# Substitutions in a minibinder against a GRF-like zinc ribbon protein

The target is a GRF-like zinc ribbon domain-containing protein from Helotiales.

Target sequence: MVTISGIRLDVAPATAPKCRSCQSQTVRRVTRVSNRKGNANRPYYKCISCDKFRCFDDDRGNDPSNPPCFCLVPSRQQVAGLDTSIPGGLHYVCVSGACGFYKIRRNVREYPVTLDDDLIIILAGLRLV

Starting binder sequence: MDIDEFFSLFLDDDEEDEFRKLYDYIMRNSPDGREIFDDFLEFVSKNGNPSEDVFEDAISHALEKYDLDDFSESLIEILFDVLEKFARRRARRR

Predicted complex (target, then binder):
Amino acid sequence: MVTISGIRLDVAPATAPKCRSCQSQTVRRVTRVSNRKGNANRPYYKCISCDKFRCFDDDRGNDPSNPPCFCLVPSRQQVAGLDTSIPGGLHYVCVSGACGFYKIRRNVREYPVTLDDDLIIILAGLRLV
Amino acid sequence: MDIDEFFSLFLDDDEEDEFRKLYDYIMRNSPDGREIFDDFLEFVSKNGNPSEDVFEDAISHALEKYDLDDFSESLIEILFDVLEKFARRRARRR
Repeated sequence: MVTISGIRLDVAPATAPKCRSCQSQTVRRVTRVSNRKGNANRPYYKCISCDKFRCFDDDRGNDPSNPPCFCLVPSRQQVAGLDTSIPGGLHYVCVSGACGFYKIRRNVREYPVTLDDDLIIILAGLRLV
Repeated sequence: MDIDEFFSLFLDDDEEDEFRKLYDYIMRNSPDGREIFDDFLEFVSKNGNPSEDVFEDAISHALEKYDLDDFSESLIEILFDVLEKFARRRARRR
């Protein structure tokens, strides 16, 4: 367990968050078995009123060394999907979905870090994404 | 030290099994990956503990010594990022 000021920073959200847009209570869902890129059967919170995904309900990709989101807590590392500007790209988002933080992970030379399907599965198994 | 000794000292059995998948992927997909990891093991041997400074030095050394393309550089940074996280996790458990 790693903490800053008594707050555990590498764990799943403690409670279901409220939607950052409408403040309705989110509901827990599980992604389909057929989801690709290591996200099969992954629990998450969704706002039904907005029809929007808000955050995953696990600690995958959480680490105290990740850049802080706008909530000033360490973010979650994730892999971008095919319909994004950098498919397979690593990025950071708010763990709880309370803010809209989004930051592309770049290597030391400032190139976006991208993964192929094999590496995505490996990193998901290591719980880094 | 050699890779098996490193795994014995710094990873538990579950961590080793999962990390070896990443290691094998990197060795298959980065032409200089083995040499870079061997250089890292030399840094660990000289410094005793894999501290944050050792990981930063290993990355800097690799960037200076090898002509890495963007993909290989990202793989090496992922490798060392994972190793640093495991080292921090093990230090916490002690």

All structures and effects on binding are computed rather than measured, and reflect how a structure prediction model judges each interface.

## Leu22Ala

With Leu22Ala in helix 2, the binder is predicted to bind much more weakly than the starting design, which serves as the initial reference. Leucine rests against Ile122 and Leu126 on a target helix, whereas alanine hardly reaches them. The smaller side chain may leave a hydrophobic gap or give helix 2 less support. The substitution is not kept.

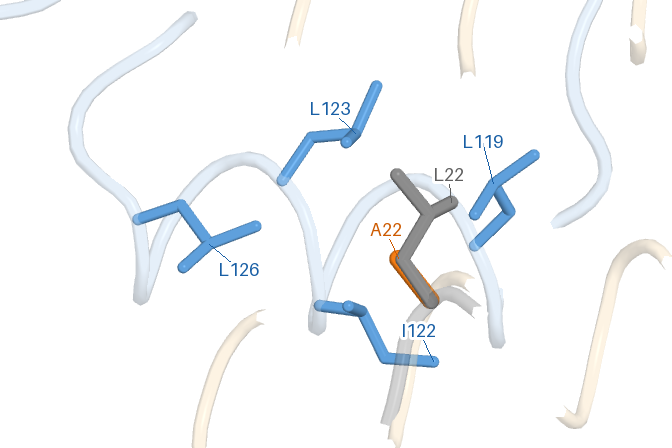
Leu22Ala, with the old side chain in gray, the new one in orange, and target Leu119, Ile122, Leu123 and Leu126 in blue. Dashes in these pictures mark polar contacts in a single prediction; some don't hold up in repeat predictions, and the text doesn't count them.

## Glu73Phe, Glu77Asp and Ile78Pro

The candidate combining Glu73Phe, Glu77Asp and Ile78Pro in helix 5 comes out far behind in the prediction. Phenylalanine stays against the target's Asn107–Arg109 loop but cannot keep the salt bridge to Arg109. The shorter aspartate loses a hydrogen bond to the backbone of target Val108. Proline gives up contact with target Val113 and Leu123 and may distort the helix. These effects cannot be separated.

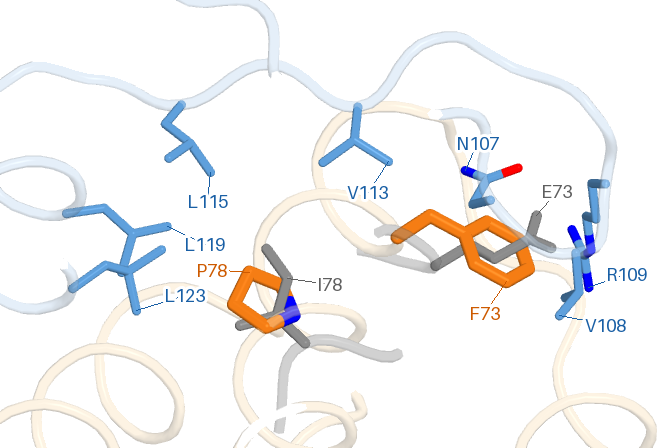
Glu73Phe and Ile78Pro, with target residues including Asn107, Arg109, Val113 and Leu123.

## Ile78Tyr

The predicted effect of Ile78Tyr alone is strongly negative. Tyrosine retains contact with target Leu123 and reaches Leu90, Arg105 and Leu115, but both it and binder Ser74 lose contact with target Val113. The bulky, polar ring probably fits this hydrophobic site less well than isoleucine, despite touching more of the target.

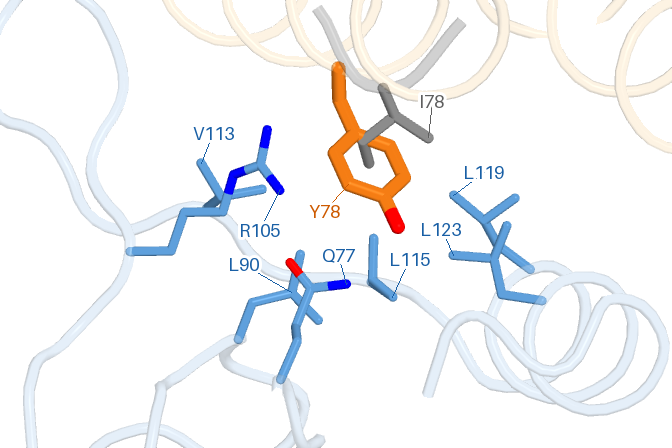
Ile78Tyr, with target residues including Leu90, Arg105, Val113, Leu115 and Leu123.

## Glu18Asp, Leu22His and Glu73Asp

Together, Glu18Asp, Leu22His and Glu73Asp make the candidate far less likely to bind, by the model. In the reference, binder Glu18 and Leu22 meet target Leu126, and binder Glu73 pairs with target Arg109. The candidate cannot be placed reliably on the target, so its contacts are unknown. Shorter acids and a polar replacement for leucine could each contribute.

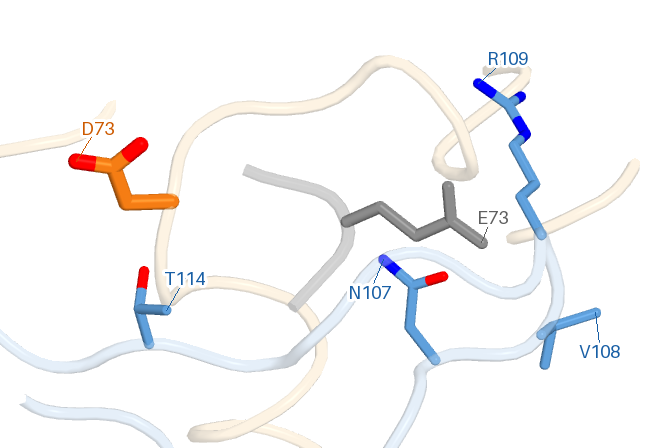
Glu73Asp, with the variant laid onto the reference pose beside target Asn107, Val108, Arg109 and Thr114.

## Val44Ala

Val44Ala, in helix 3, yields a binder predicted to bind more tightly. Neither side chain touches the target consistently. Elsewhere, binder Phe86 gains contact with target Leu128, while binder Arg88 loses its salt bridge to target Asp63. The contacts offer no clear explanation, and the effect is presumably indirect. This candidate becomes the reference.

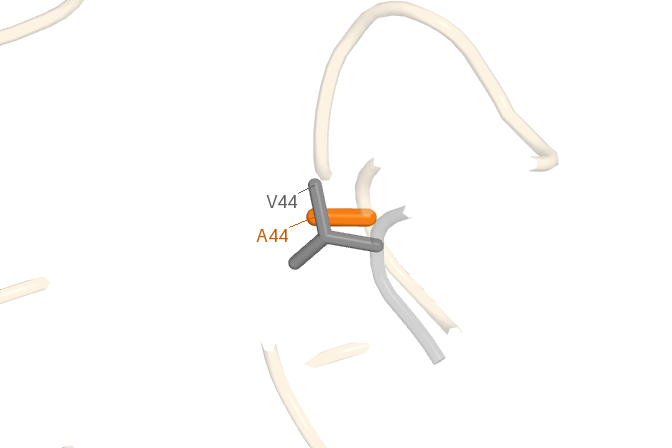
Val44Ala, with no target residue near enough to be drawn.

## Lys85Leu

Adding Lys85Leu in helix 5 gives a candidate that is inferior by the score. Lysine lies against target Asp63, whereas leucine only grazes that residue and Leu128. Binder Leu22 and Phe86 lose contact with target Leu123 and Leu128, respectively, although the salt bridge from binder Arg88 returns. A basic side chain seems better suited to the nearby aspartate, and lysine is retained.

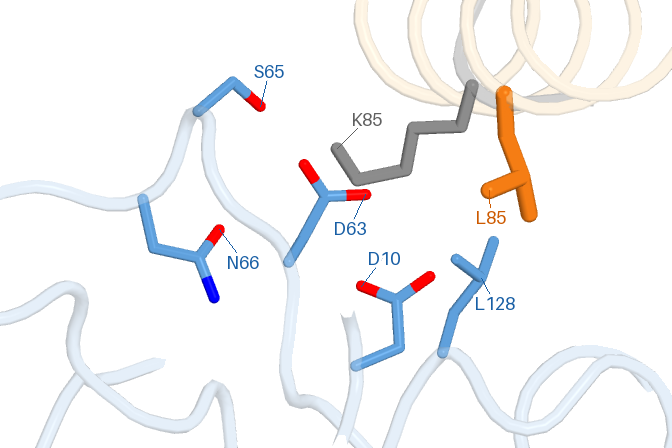
Lys85Leu, with target Asp10, Asp63, Ser65, Asn66 and Leu128.

## Asp69Ala, Phe86His and Arg88His

A binder carrying Asp69Ala, Phe86His and Arg88His is predicted to bind far more weakly. In the loop before helix 5, the alanine backbone gains a hydrogen bond to target Arg109, while binder Leu68 loses its own. Neither histidine engages the target steadily, so the phenylalanine's contacts with target Leu126 and Leu128 disappear. Losing that hydrophobic contact is a plausible cost, though it is not isolated here.

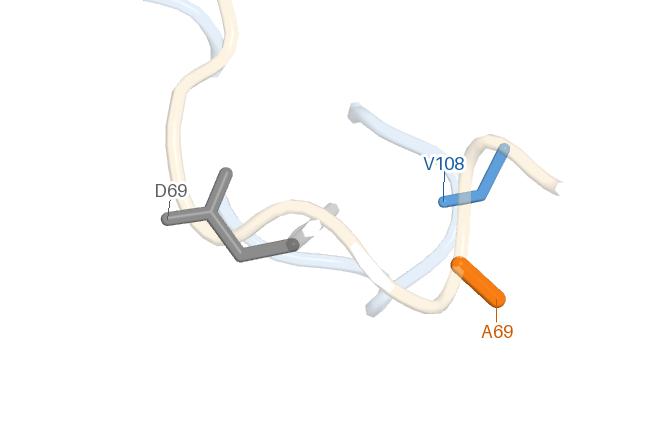
Asp69Ala near target Val108, with the old binder laid onto the new pose.

## Leu22Phe, Tyr25Phe and Arg89Ser

The prediction puts the combination of Leu22Phe, Tyr25Phe and Arg89Ser far behind the reference. Binder Phe22 keeps the leucine's contacts and adds target Leu119. Binder Phe25, lacking a hydroxyl, loses the hydrogen bond to target Asp116 and contact with Asp118. Serine forfeits the arginine's bonds to target Asp63 and the Asn62 backbone. The polar losses may outweigh the added hydrophobic contact.

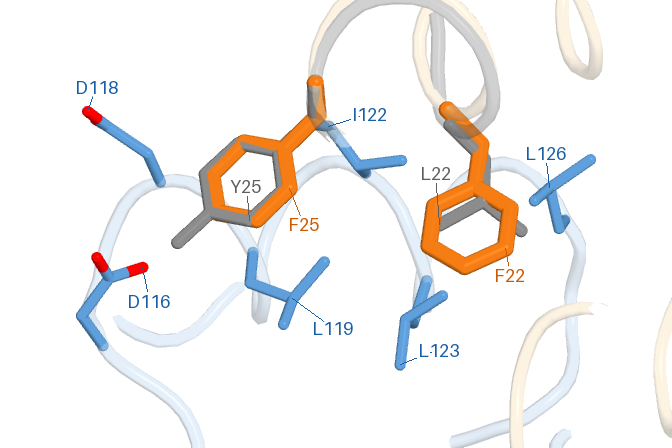
Tyr25Phe and Leu22Phe, with target residues including Asp116, Asp118, Leu119 and Ile122.

## Glu73Arg

The charge reversal Glu73Arg has a negative predicted effect. The salt bridge to target Arg109 gives way to two positive charges lying close together, and the backbone of binder Leu68 loses its hydrogen bond to the same arginine. Repulsion is a likely cause, and glutamate stays.

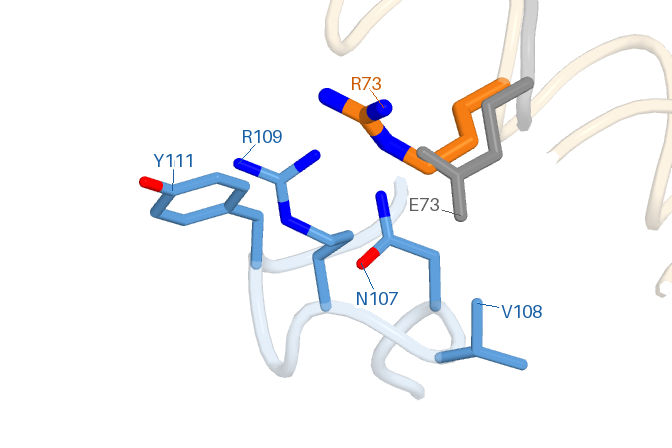
Glu73Arg, with target Asn107, Val108, Arg109 and Tyr111.

## Leu63Trp, Asp70Gln and Arg89Lys

With Leu63Trp, Asp70Gln and Arg89Lys, the candidate is markedly inferior by the score. Tryptophan in helix 4 still meets target Val108, but binder Glu77 no longer does. Glutamine remains against target Tyr111 without the aspartate's salt bridge to Arg109. Lysine, despite its conserved charge, does not reproduce the arginine's bonds to target Asn62 and Asp63. No single substitution can be blamed.

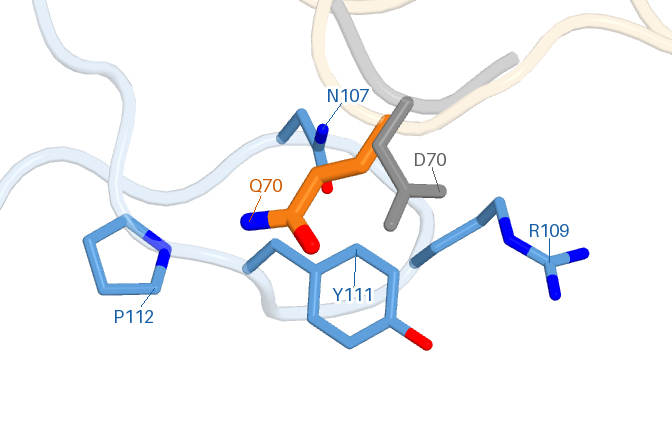
Asp70Gln, with target Asn107, Arg109, Tyr111 and Pro112.

## Asp53Glu, Asp70Asn and Phe86Leu

The candidate with Asp53Glu, Asp70Asn and Phe86Leu comes out ahead in the prediction. Position 53, in helix 4, has no lasting target contact in either form. Asparagine trades the salt bridge with target Arg109 for a hydrogen bond to Asn107 and stays against Tyr111. Leucine keeps contact with target Leu126 but not Leu128.

Around these sites, binder Glu15 reaches target Leu126, binder Lys85 reaches target Leu128, and binder Arg89 bonds to the backbone of target Leu126. Binder Leu22 loses its contacts with the target helix, so those appear dispensable in this arrangement. Credit belongs to the three substitutions jointly, and all join Val44Ala in the new reference.

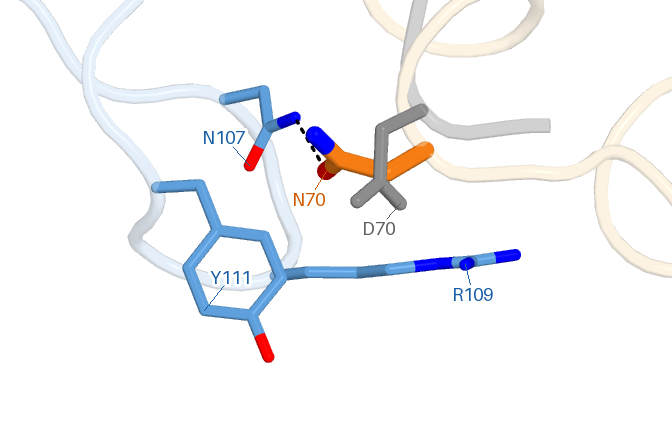
Asp70Asn, with target Asn107, Arg109 and Tyr111.

## Ile3Leu

Ile3Leu, in helix 1, leaves predicted binding essentially unchanged. Neither residue makes a persistent target contact, and exchanging similar hydrophobic side chains probably disturbs little. It is not carried forward.

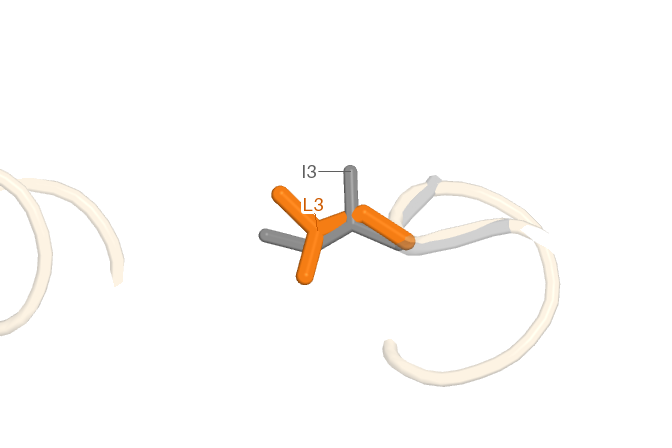
Ile3Leu, with no target residue close enough to show.

## Ile36Lys

Ile36Lys, in helix 3, makes the candidate less likely to bind, by the model. The position has no stable target contact before or after. Binder Leu63 nevertheless loses contact with target Val108 as binder Glu73 gains it, and binder Asp67 pairs with target Arg109. Replacing a hydrophobic residue with a charged one may unsettle the binder's own packing.

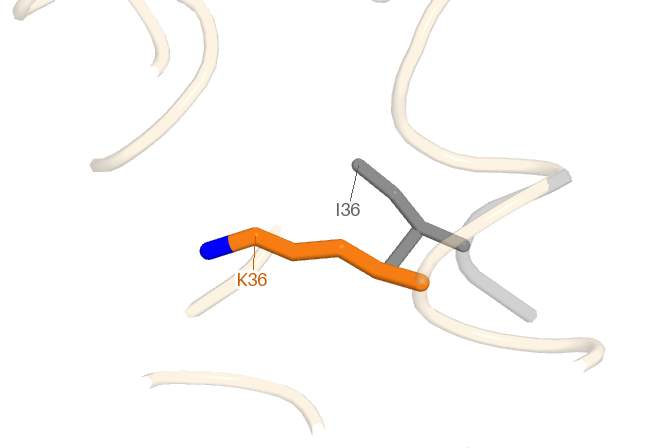
Ile36Lys, with no target residue within drawing range.

## Ile3Leu, Ile36Lys and Ser51Thr

Combining Ile3Leu, Ile36Lys and the loop substitution Ser51Thr has a negative predicted effect. None of these positions holds a target contact, and target Val108 again exchanges binder Leu63 for binder Glu73. The resemblance to Ile36Lys alone suggests that the lysine accounts for much of the decline.

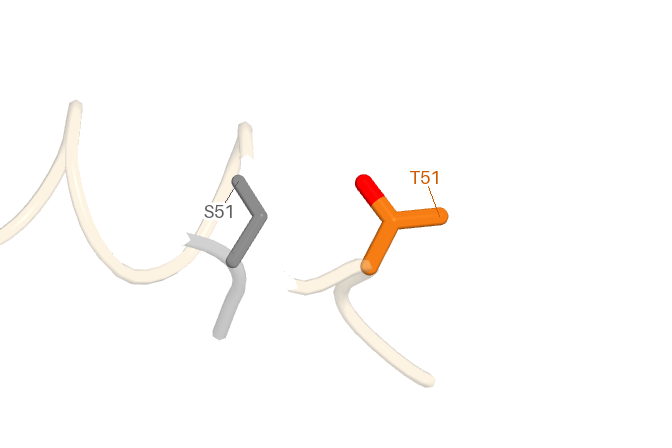
Ser51Thr, with the old binder laid onto the new pose and no target residue near enough to draw.

## Asn70Leu, Arg89Ala and Arg92Phe

After Asn70Leu, Arg89Ala and Arg92Phe in helix 5, the binder is predicted to bind much more weakly. Leucine still touches target Tyr111, but its side chain cannot hydrogen-bond to Asn107. Alanine loses the bonds to the backbone of target Leu126 and Arg127. Phenylalanine lies against target Arg8 in place of a salt bridge to Asp10. The binder also shifts on the target, perhaps because polar anchors are lost at both ends of the helix.

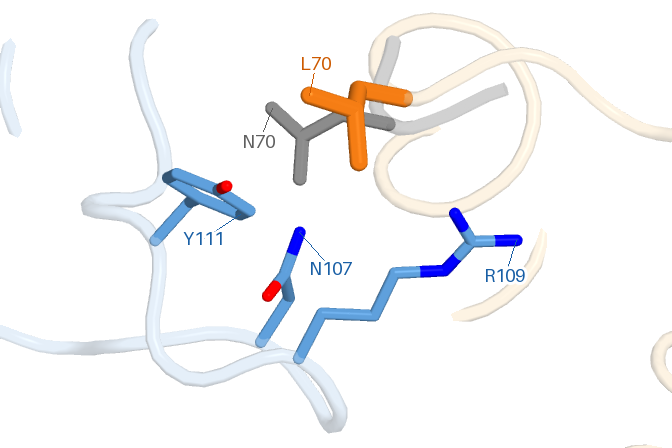
Asn70Leu, with target Asn107, Arg109 and Tyr111.

## Leu68Trp, Asn70Met and Asp81Pro

Leu68Trp, Asn70Met and Asp81Pro together leave the candidate far behind in the prediction. Neither tryptophan nor methionine settles against the target, and the hydrogen bonds from these positions to target Arg109 and Asn107 are lost. Proline removes the salt bridge to target Arg105 and may kink helix 5. Any of these changes could contribute.

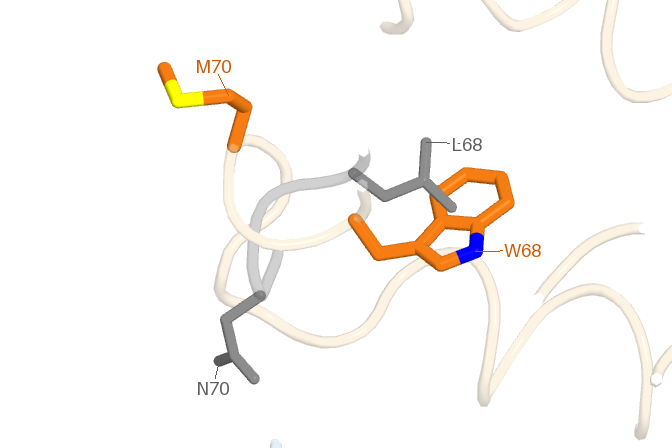
Asn70Met and Leu68Trp, with the old binder laid onto the new pose and no target residue close enough to draw.

## Glu73Val

Glu73Val comes out about level with the reference in the prediction. Valine gives up the salt bridge but touches target Asn107 and Arg109, while binder Asn70 gains a hydrogen bond to target Arg109. These contacts may compensate, which suggests that the earlier Glu73Arg penalty involves more than losing the ion pair. Valine is not adopted.

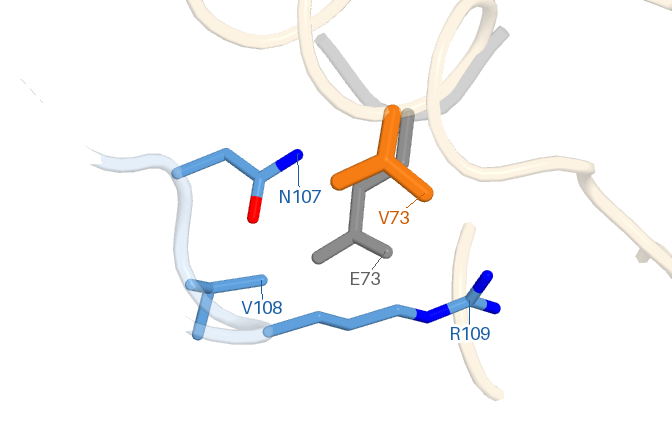
Glu73Val, with target Asn107, Val108 and Arg109.

## The resulting design and what the target favors

The best design overall carries Val44Ala, Asp53Glu, Asp70Asn and Phe86Leu. It is predicted to bind more tightly than the starting design, and its interface is modelled with confidence.

Final binder sequence: MDIDEFFSLFLDDDEEDEFRKLYDYIMRNSPDGREIFDDFLEFASKNGNPSEEVFEDAISHALEKYDLDNFSESLIEILFDVLEKLARRRARRR

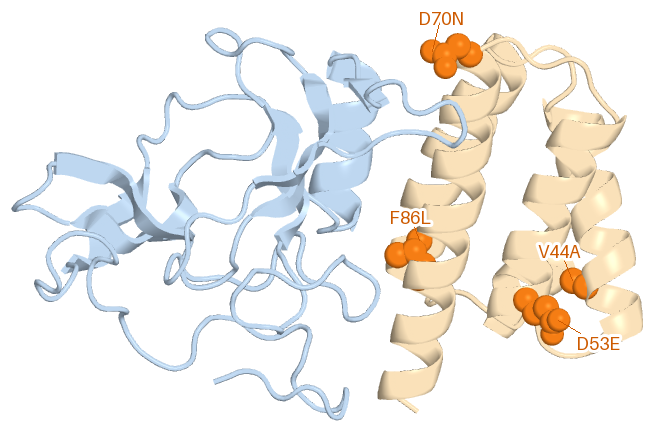
The whole final complex, with the target in pale blue, the binder in pale orange and the side chains that differ from the start as orange spheres.

The predictions favor a binder that covers the target's hydrophobic C-terminal region with moderately sized nonpolar side chains. Binder Ile78, Val82 and Leu86 meet target Val113, Leu128 and Leu126, respectively. From helix 2, Glu15, Glu18 and Lys21 flank target Ile122 and Leu126, while binder Tyr25 lies against target Leu119 and hydrogen-bonds to Asp116. Leucine remains the best-supported choice at binder position 22, although its direct contacts do not persist.

Around this patch, the favored design offers polar partners. Binder Asn70, Ser74, Glu77 and the Leu68 backbone hydrogen-bond to the target's Asn107–Arg109 loop, with binder Leu63 resting on Val108 of that loop. Binder Asp81 pairs with target Arg105. The basic binder residues Lys85, Arg89 and Arg92 meet target Asp63, the Leu126–Arg127 backbone and Asp10, respectively. Binder position 73 accepts either glutamate or valine.

As single substitutions in the binder, the predictions disfavor alanine at 22, lysine at 36, arginine at 73, tyrosine at 78 and leucine at 85. Prolines in helix 5, histidine at 86, and loss of Arg89 or the Tyr25 hydroxyl also look unfavorable, though they appear only in combinations. Positions 36 and 44 show that residues without a direct target contact can move predicted binding in either direction.